# A nanobody against a SnoaL-like domain-containing protein

A glutamate projects from a helix of the target, a SnoaL-like domain-containing protein, and the starting nanobody meets it with hydrogen bonds. Nearby, leucines and a glycine offer nonpolar surface, flanked by charged residues.

Target: MNTIKEKLDDLNQLVLSGKLMEAFEKYYHNDVQMQENANAPTVGKEANRLRELEFLGNITEFRGASVHGVATDENISFVVWRYDYTHKEWGVRNYLQVSVQHWKDGLIAKEHFFYGN

Starting binder: QLQLVESGGGLVQPGGSLRLSCEASGFTIKDYNMYWYRQAPGKQRELVAFIGPNGITYYADSVKGRFTISRDNAKNTVYLQMNSLRPEDTAIYYCAKNLGWSPPIKLYWGKGTPVTVSS

In silico complex, binder last:
Amino acid sequence: MNTIKEKLDDLNQLVLSGKLMEAFEKYYHNDVQMQENANAPTVGKEANRLRELEFLGNITEFRGASVHGVATDENISFVVWRYDYTHKEWGVRNYLQVSVQHWKDGLIAKEHFFYGN
Amino acid sequence: QLQLVESGGGLVQPGGSLRLSCEASGFTIKDYNMYWYRQAPGKQRELVAFIGPNGITYYADSVKGRFTISRDNAKNTVYLQMNSLRPEDTAIYYCAKNLGWSPPIKLYWGKGTPVTVSS
């Protein structure tokens, strides 16, 4: 079994190469909870799959993504992302995001996204 | 009045092909995420295929390489081309569209079209 760092490196490369759904299916637990800021979490892989697909389907222009920092500990990881895209409903988005990921049995069981305005 | 009408289902032998159609009325499919789901007897509905307004597609692993989702915006119709059909593909197939873009995502469902794969 690969370490959390090795799994995270692969996950990040999948995302950077435009394979978000492959990363999601490969590394996310069936009971995953995903939460943005103080909003209520979306619970379960099927509900989160719809959330991801709805996001992807509404990107009108993608200008880039980059990883600005990574940290890992025994059961938790932190990734600092920069995203630059236009979304049909949200307009132009260019922001820093921290993803906090809690791992269970080699899969992400909880992910919490933190970002400003 | 929003409507999704699936057609093209039926009985087919293993290894055969079917093309499902989902004709929409009351909205323009080009602006929405469109889905195909299926529900086998005694099972929960499962996502089969997705197509977004931007042309991005997604397929469940169980159908990848065998099924193709497409749309014809002029006919306001979404298709599911199903090749190399297997008995485990037997299900009622549903077309769906998103009702909104904010979580929790809710879908509007068609009535379904049955597909049976057996000899």

Every structure and effect described here comes from a computational prediction of the interface, not from measurement. Each variant is made from, and compared with, the working design, meaning the best binder so far.

## CDR1 and CDR3 at the target's glutamates

N33H replaces a CDR1 asparagine that rests against target E54 and hydrogen-bonds to it. Our model estimates that the edit greatly diminishes binding. No reliable pose emerges, so we can only infer that the ring is too bulky here.

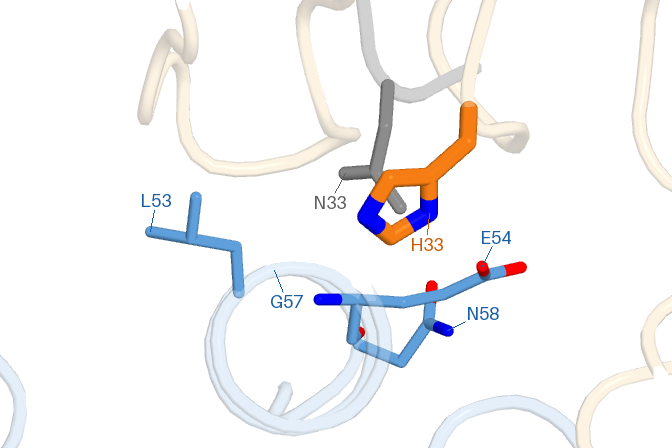
N33H beside target L53, E54, G57 and N58, with the old side chain gray, the new one orange and target residues blue. Each close-up shows one of several predicted models, with close polar atoms joined by dashes; the discussion ignores those that don't recur across predictions.

W101G removes the CDR3 tryptophan that lies against target E89. The variant is predicted to bind far less strongly than the working design, and its placement is uncertain. Glycine gives up a broad packing surface and may also loosen the loop.

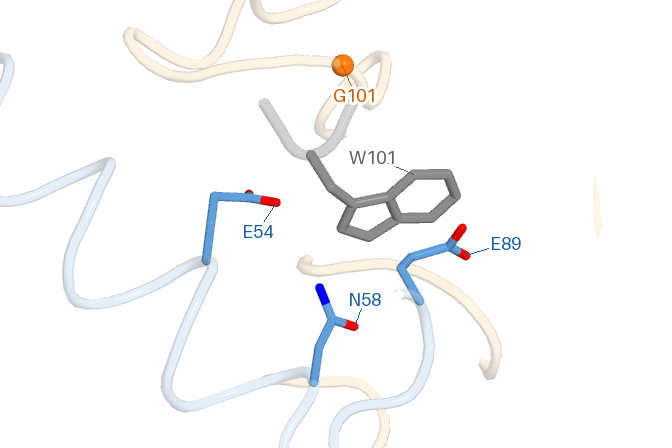
W101G laid onto the earlier design's pose, with target E54, N58 and E89.

## CDR2 along the helices

Y58A trims a binder tyrosine that touches target M21, E25, R49 and L53, hydrogen-bonding to E25 and R49. The modelled interaction suffers badly, with no convincing pose. Alanine is probably too small to cover this patch.

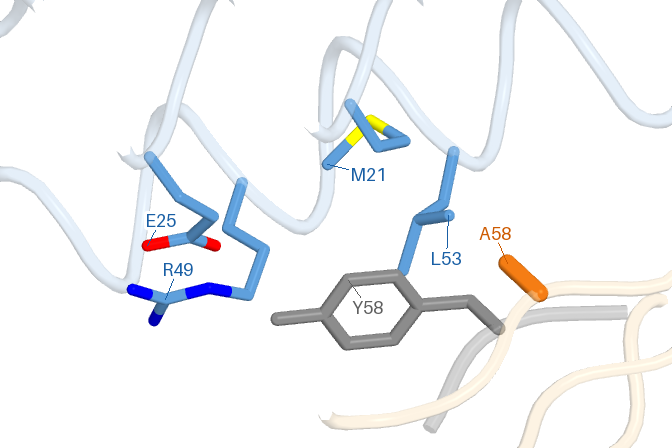
Y58A with target M21, E25, R49 and L53.

N54L changes a binder asparagine that sits against target G57 and hydrogen-bonds to the backbone of target L56 and I59. Predicted binding deteriorates sharply, and the binder cannot be placed reliably. Leucine is similar in size but lacks the amide, which suggests that these bonds at the helix end matter.

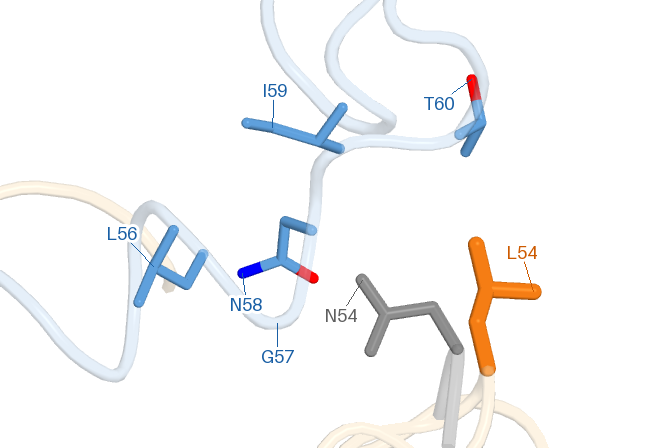
N54L beside the target stretch from L56 to T60.

Y58H returns to the binder tyrosine spanning target M21, E25, R49 and L53. Our model estimates essentially no change in binding, and the edit is not kept. Histidine still packs against target M21 and L53, without the hydrogen bonds. Set beside alanine, this suggests that a ring on the nonpolar patch matters more than the hydroxyl.

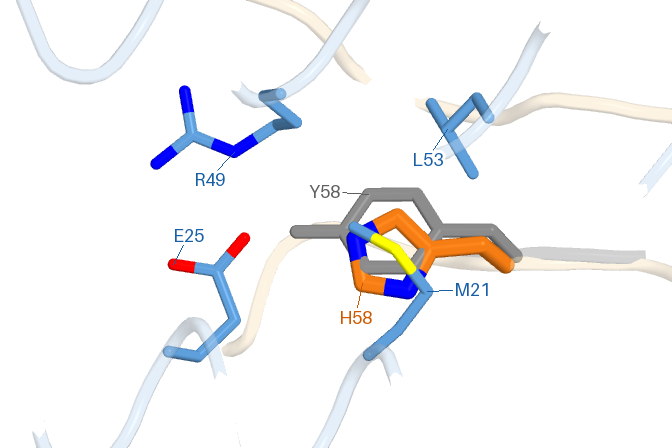
Y58H with target M21, E25, R49 and L53.

## CDR1 and the CDR3 flank

D31L alters a CDR1 aspartate linked to target K88 by a backbone hydrogen bond. The variant is expected to bind less strongly than the working design. The pose changes, and leucine finds no lasting contact. Even a backbone bond may depend on how the side chain sets the loop.

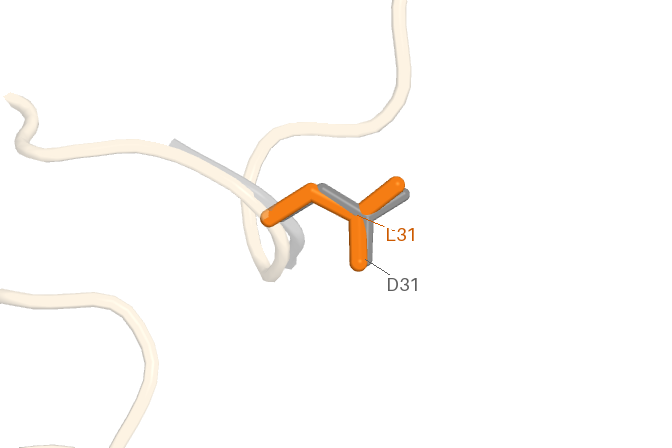
D31L with the old binder laid onto the new pose and no target residue close enough to draw.

I105F enlarges a CDR3 residue resting on target L50 and E54. The computed interaction is about the same, so isoleucine stays. Phenylalanine also reaches target R51, while binder Y35 and W101 pick up target L53 and K88, respectively. However, binder N98 loses its bond to target E54 and binder P103 leaves target R51, so gains and losses may cancel.

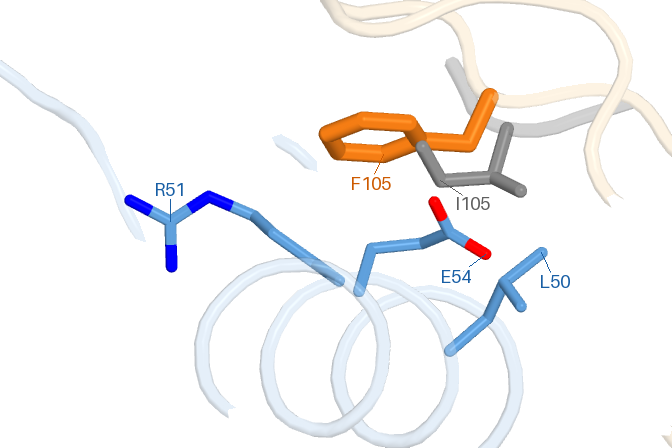
I105F with target L50, R51 and E54.

N33K puts a positive charge in place of the binder asparagine bonded to target E54. Predicted binding deteriorates severely, leaving no dependable pose. An opposite charge nearby does not guarantee a salt bridge: like histidine, lysine may simply need too much room.

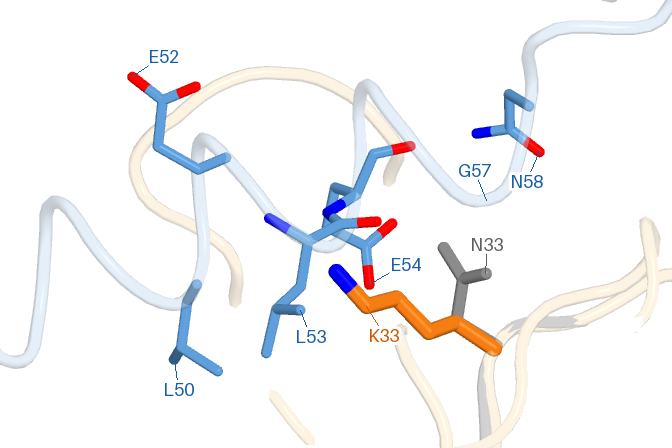
N33K laid onto the earlier design's pose, with target L50, E52, L53, E54, G57 and N58.

I29V shortens a CDR1 isoleucine that has no consistent contact with the target. Our model estimates a large boost in binding, and this variant becomes the working design.

Valine makes no steady contact either, but the interface rearranges. Binder N33 switches its hydrogen bond from target E54 to N58, and binder Y35 also loses its bond to E54. Binder F50 gains packing against target G57, as does binder P53 against target N58. The smaller side chain plausibly lets CDR1 settle differently, though the contacts do not show how.

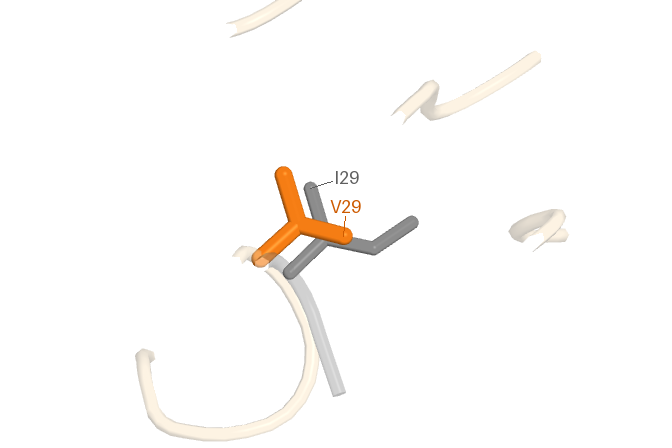
I29V, with no target residue close enough to draw.

L107F swaps a CDR3 leucine, now touching target L50, for a ring. The variant is predicted to bind less strongly than the working design. Phenylalanine still touches that leucine, but the rearrangement just described reverses, with binder N33 and Y35 bonding to target E54 again. The extra bulk may nudge the binder toward its earlier seating.

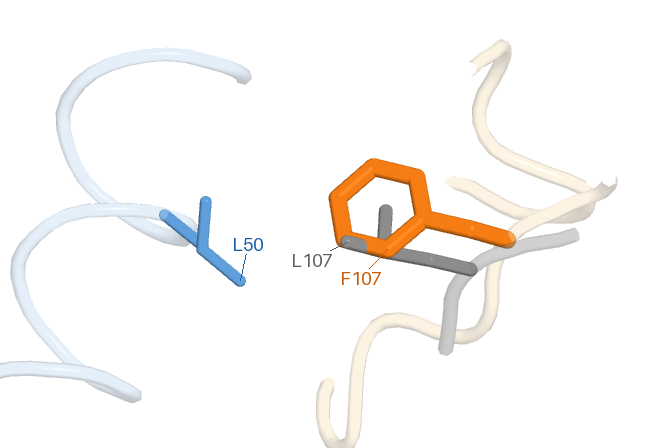
L107F beside target L50.

I105Y replaces the binder isoleucine lying on target L50 and E54. The modelled interaction suffers. Like phenylalanine, tyrosine adds target R51 while binder P103 loses it; binder P53 also gains target G57. Phenylalanine was neutral but was tried before I29V, so either the hydroxyl or the changed background could explain the difference.

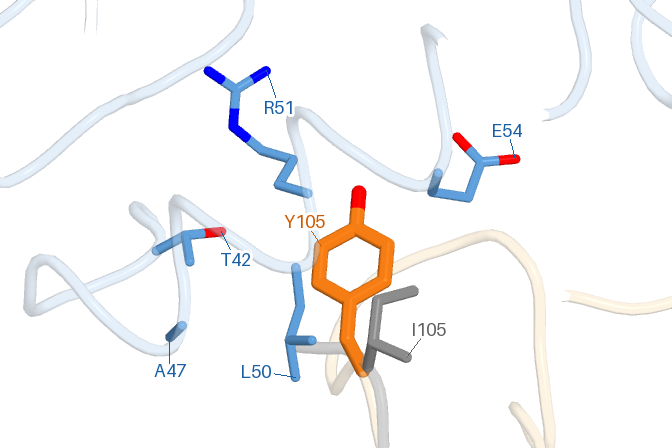
I105Y with target T42, A47, L50, R51 and E54.

## CDR2 over the nonpolar surface

Y58R replaces the binder tyrosine that now covers target M21, R49 and L53 and hydrogen-bonds to target E25. Computed binding deteriorates steeply, and no trustworthy pose remains. Like alanine, arginine lacks the aromatic ring this position seems to need, and target R49 may repel it.

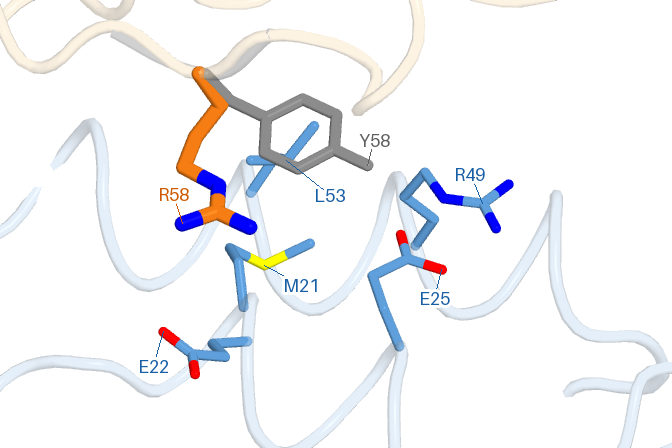
Y58R laid onto the earlier design's pose, with target M21, E22, E25, R49 and L53.

I56Y enlarges a binder isoleucine that only grazes target L56 and G57. Our model estimates that the edit boosts binding, and it joins I29V in the working design. Tyrosine packs against target L56 with no contact changes elsewhere, so its longer reach probably closes a gap.

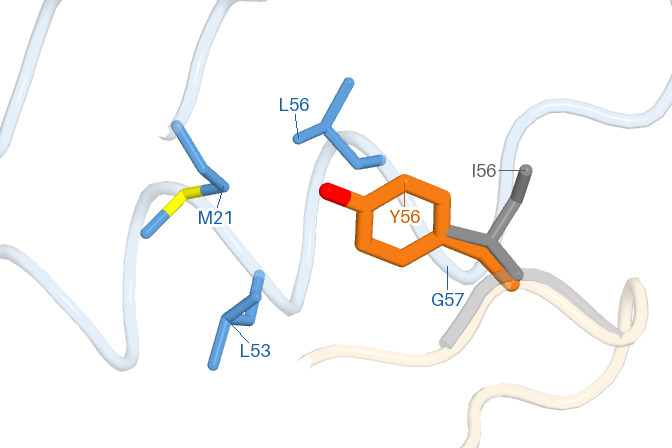
I56Y with target M21, L53, L56 and G57.

## The CDR3 proline

P103G removes the binder proline that leans on target R51. The variant is expected to bind far less strongly than the working design. Glycine holds no stable contact, binder P53 leaves target N58 and K88, and binder N33 abandons target N58 to bond to E54 alongside binder Y35. Such distant changes suggest that proline's rigidity helps seat the whole binder.

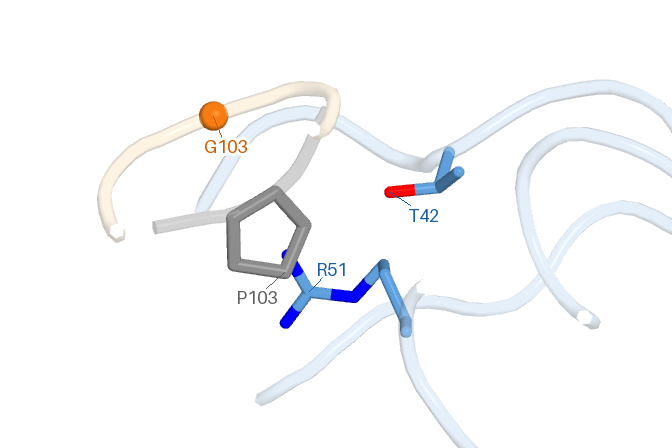
P103G with target T42 and R51.

## CDR2 at the helix end

N54Y replaces the binder asparagine that now hydrogen-bonds to the backbone of target L56, G57 and I59. The predicted interaction suffers greatly. Tyrosine lies against target N58, T60 and K88 but makes none of those bonds. Binder D31 and P53 lose target K88, while binder N33 regains target E54 and binder Y37 packs against target E46. As with leucine, a packing side chain seems a poor substitute for the amide.

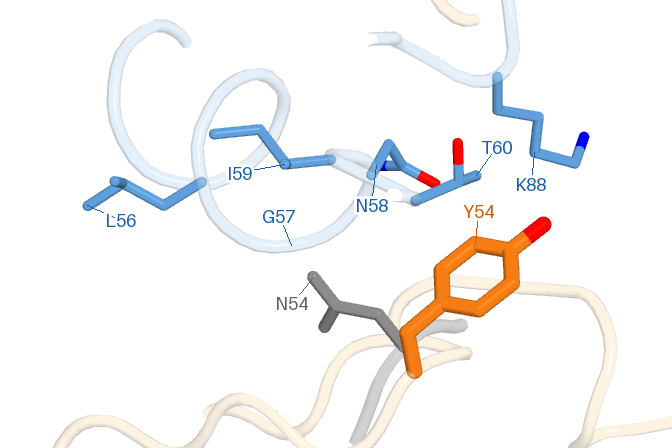
N54Y with target L56 through T60 and K88.

F50L shrinks the binder phenylalanine covering target L53 and G57. Modelled binding deteriorates heavily, and the pose becomes uncertain. Glycine leaves a flat spot on a helix, which a ring probably covers better than a branched side chain does.

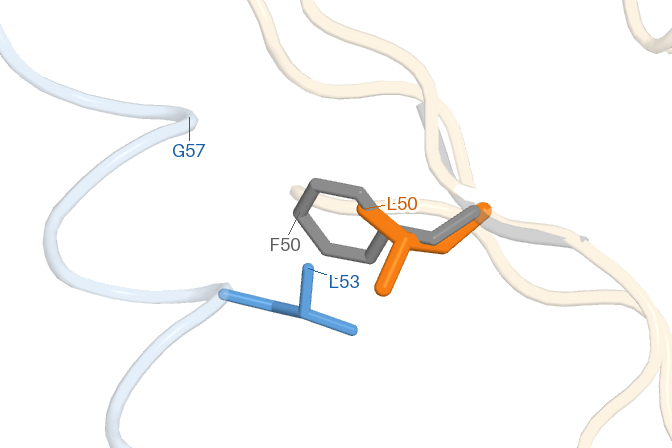
F50L laid onto the earlier design's pose, with target L53 and G57.

## The whole interface

The best design overall is I29V+I56Y. Its interface is confidently modelled, and it is predicted to bind far more strongly than the starting binder.

Final binder: QLQLVESGGGLVQPGGSLRLSCEASGFTVKDYNMYWYRQAPGKQRELVAFIGPNGYTYYADSVKGRFTISRDNAKNTVYLQMNSLRPEDTAIYYCAKNLGWSPPIKLYWGKGTPVTVSS

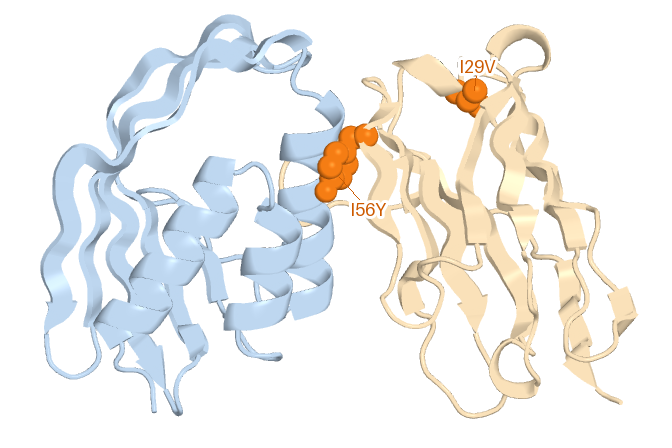
The final complex, with the target pale blue, the binder pale orange and the side chains changed by I29V+I56Y as orange spheres.

The predictions favor a binder that lays CDR2 rings along the target's helical surface: F50 over target L53 and G57, Y56 on target L56, and tyrosine or histidine at position 58 over target M21 and L53. They also favor compact amides, with binder N54 bonding to the backbone at the helix end and binder N33 to target N58. Target E54 is a less useful hydrogen-bond partner than it looks, since each variant that restores its bond to binder N33 is predicted to bind more weakly, although that bond may only mark a poorer seating.

In CDR3, the predictions favor keeping the broad W101, the rigid P103 and the aliphatic I105 and L107. In CDR1, they favor D31 and the smaller valine at position 29, which appears to act indirectly. They argue against larger residues at binder position 33, losing the amide at 54 or the rings at 50 and 58, and glycine at 101 or 103. Added rings at 105 or 107 are at best neutral.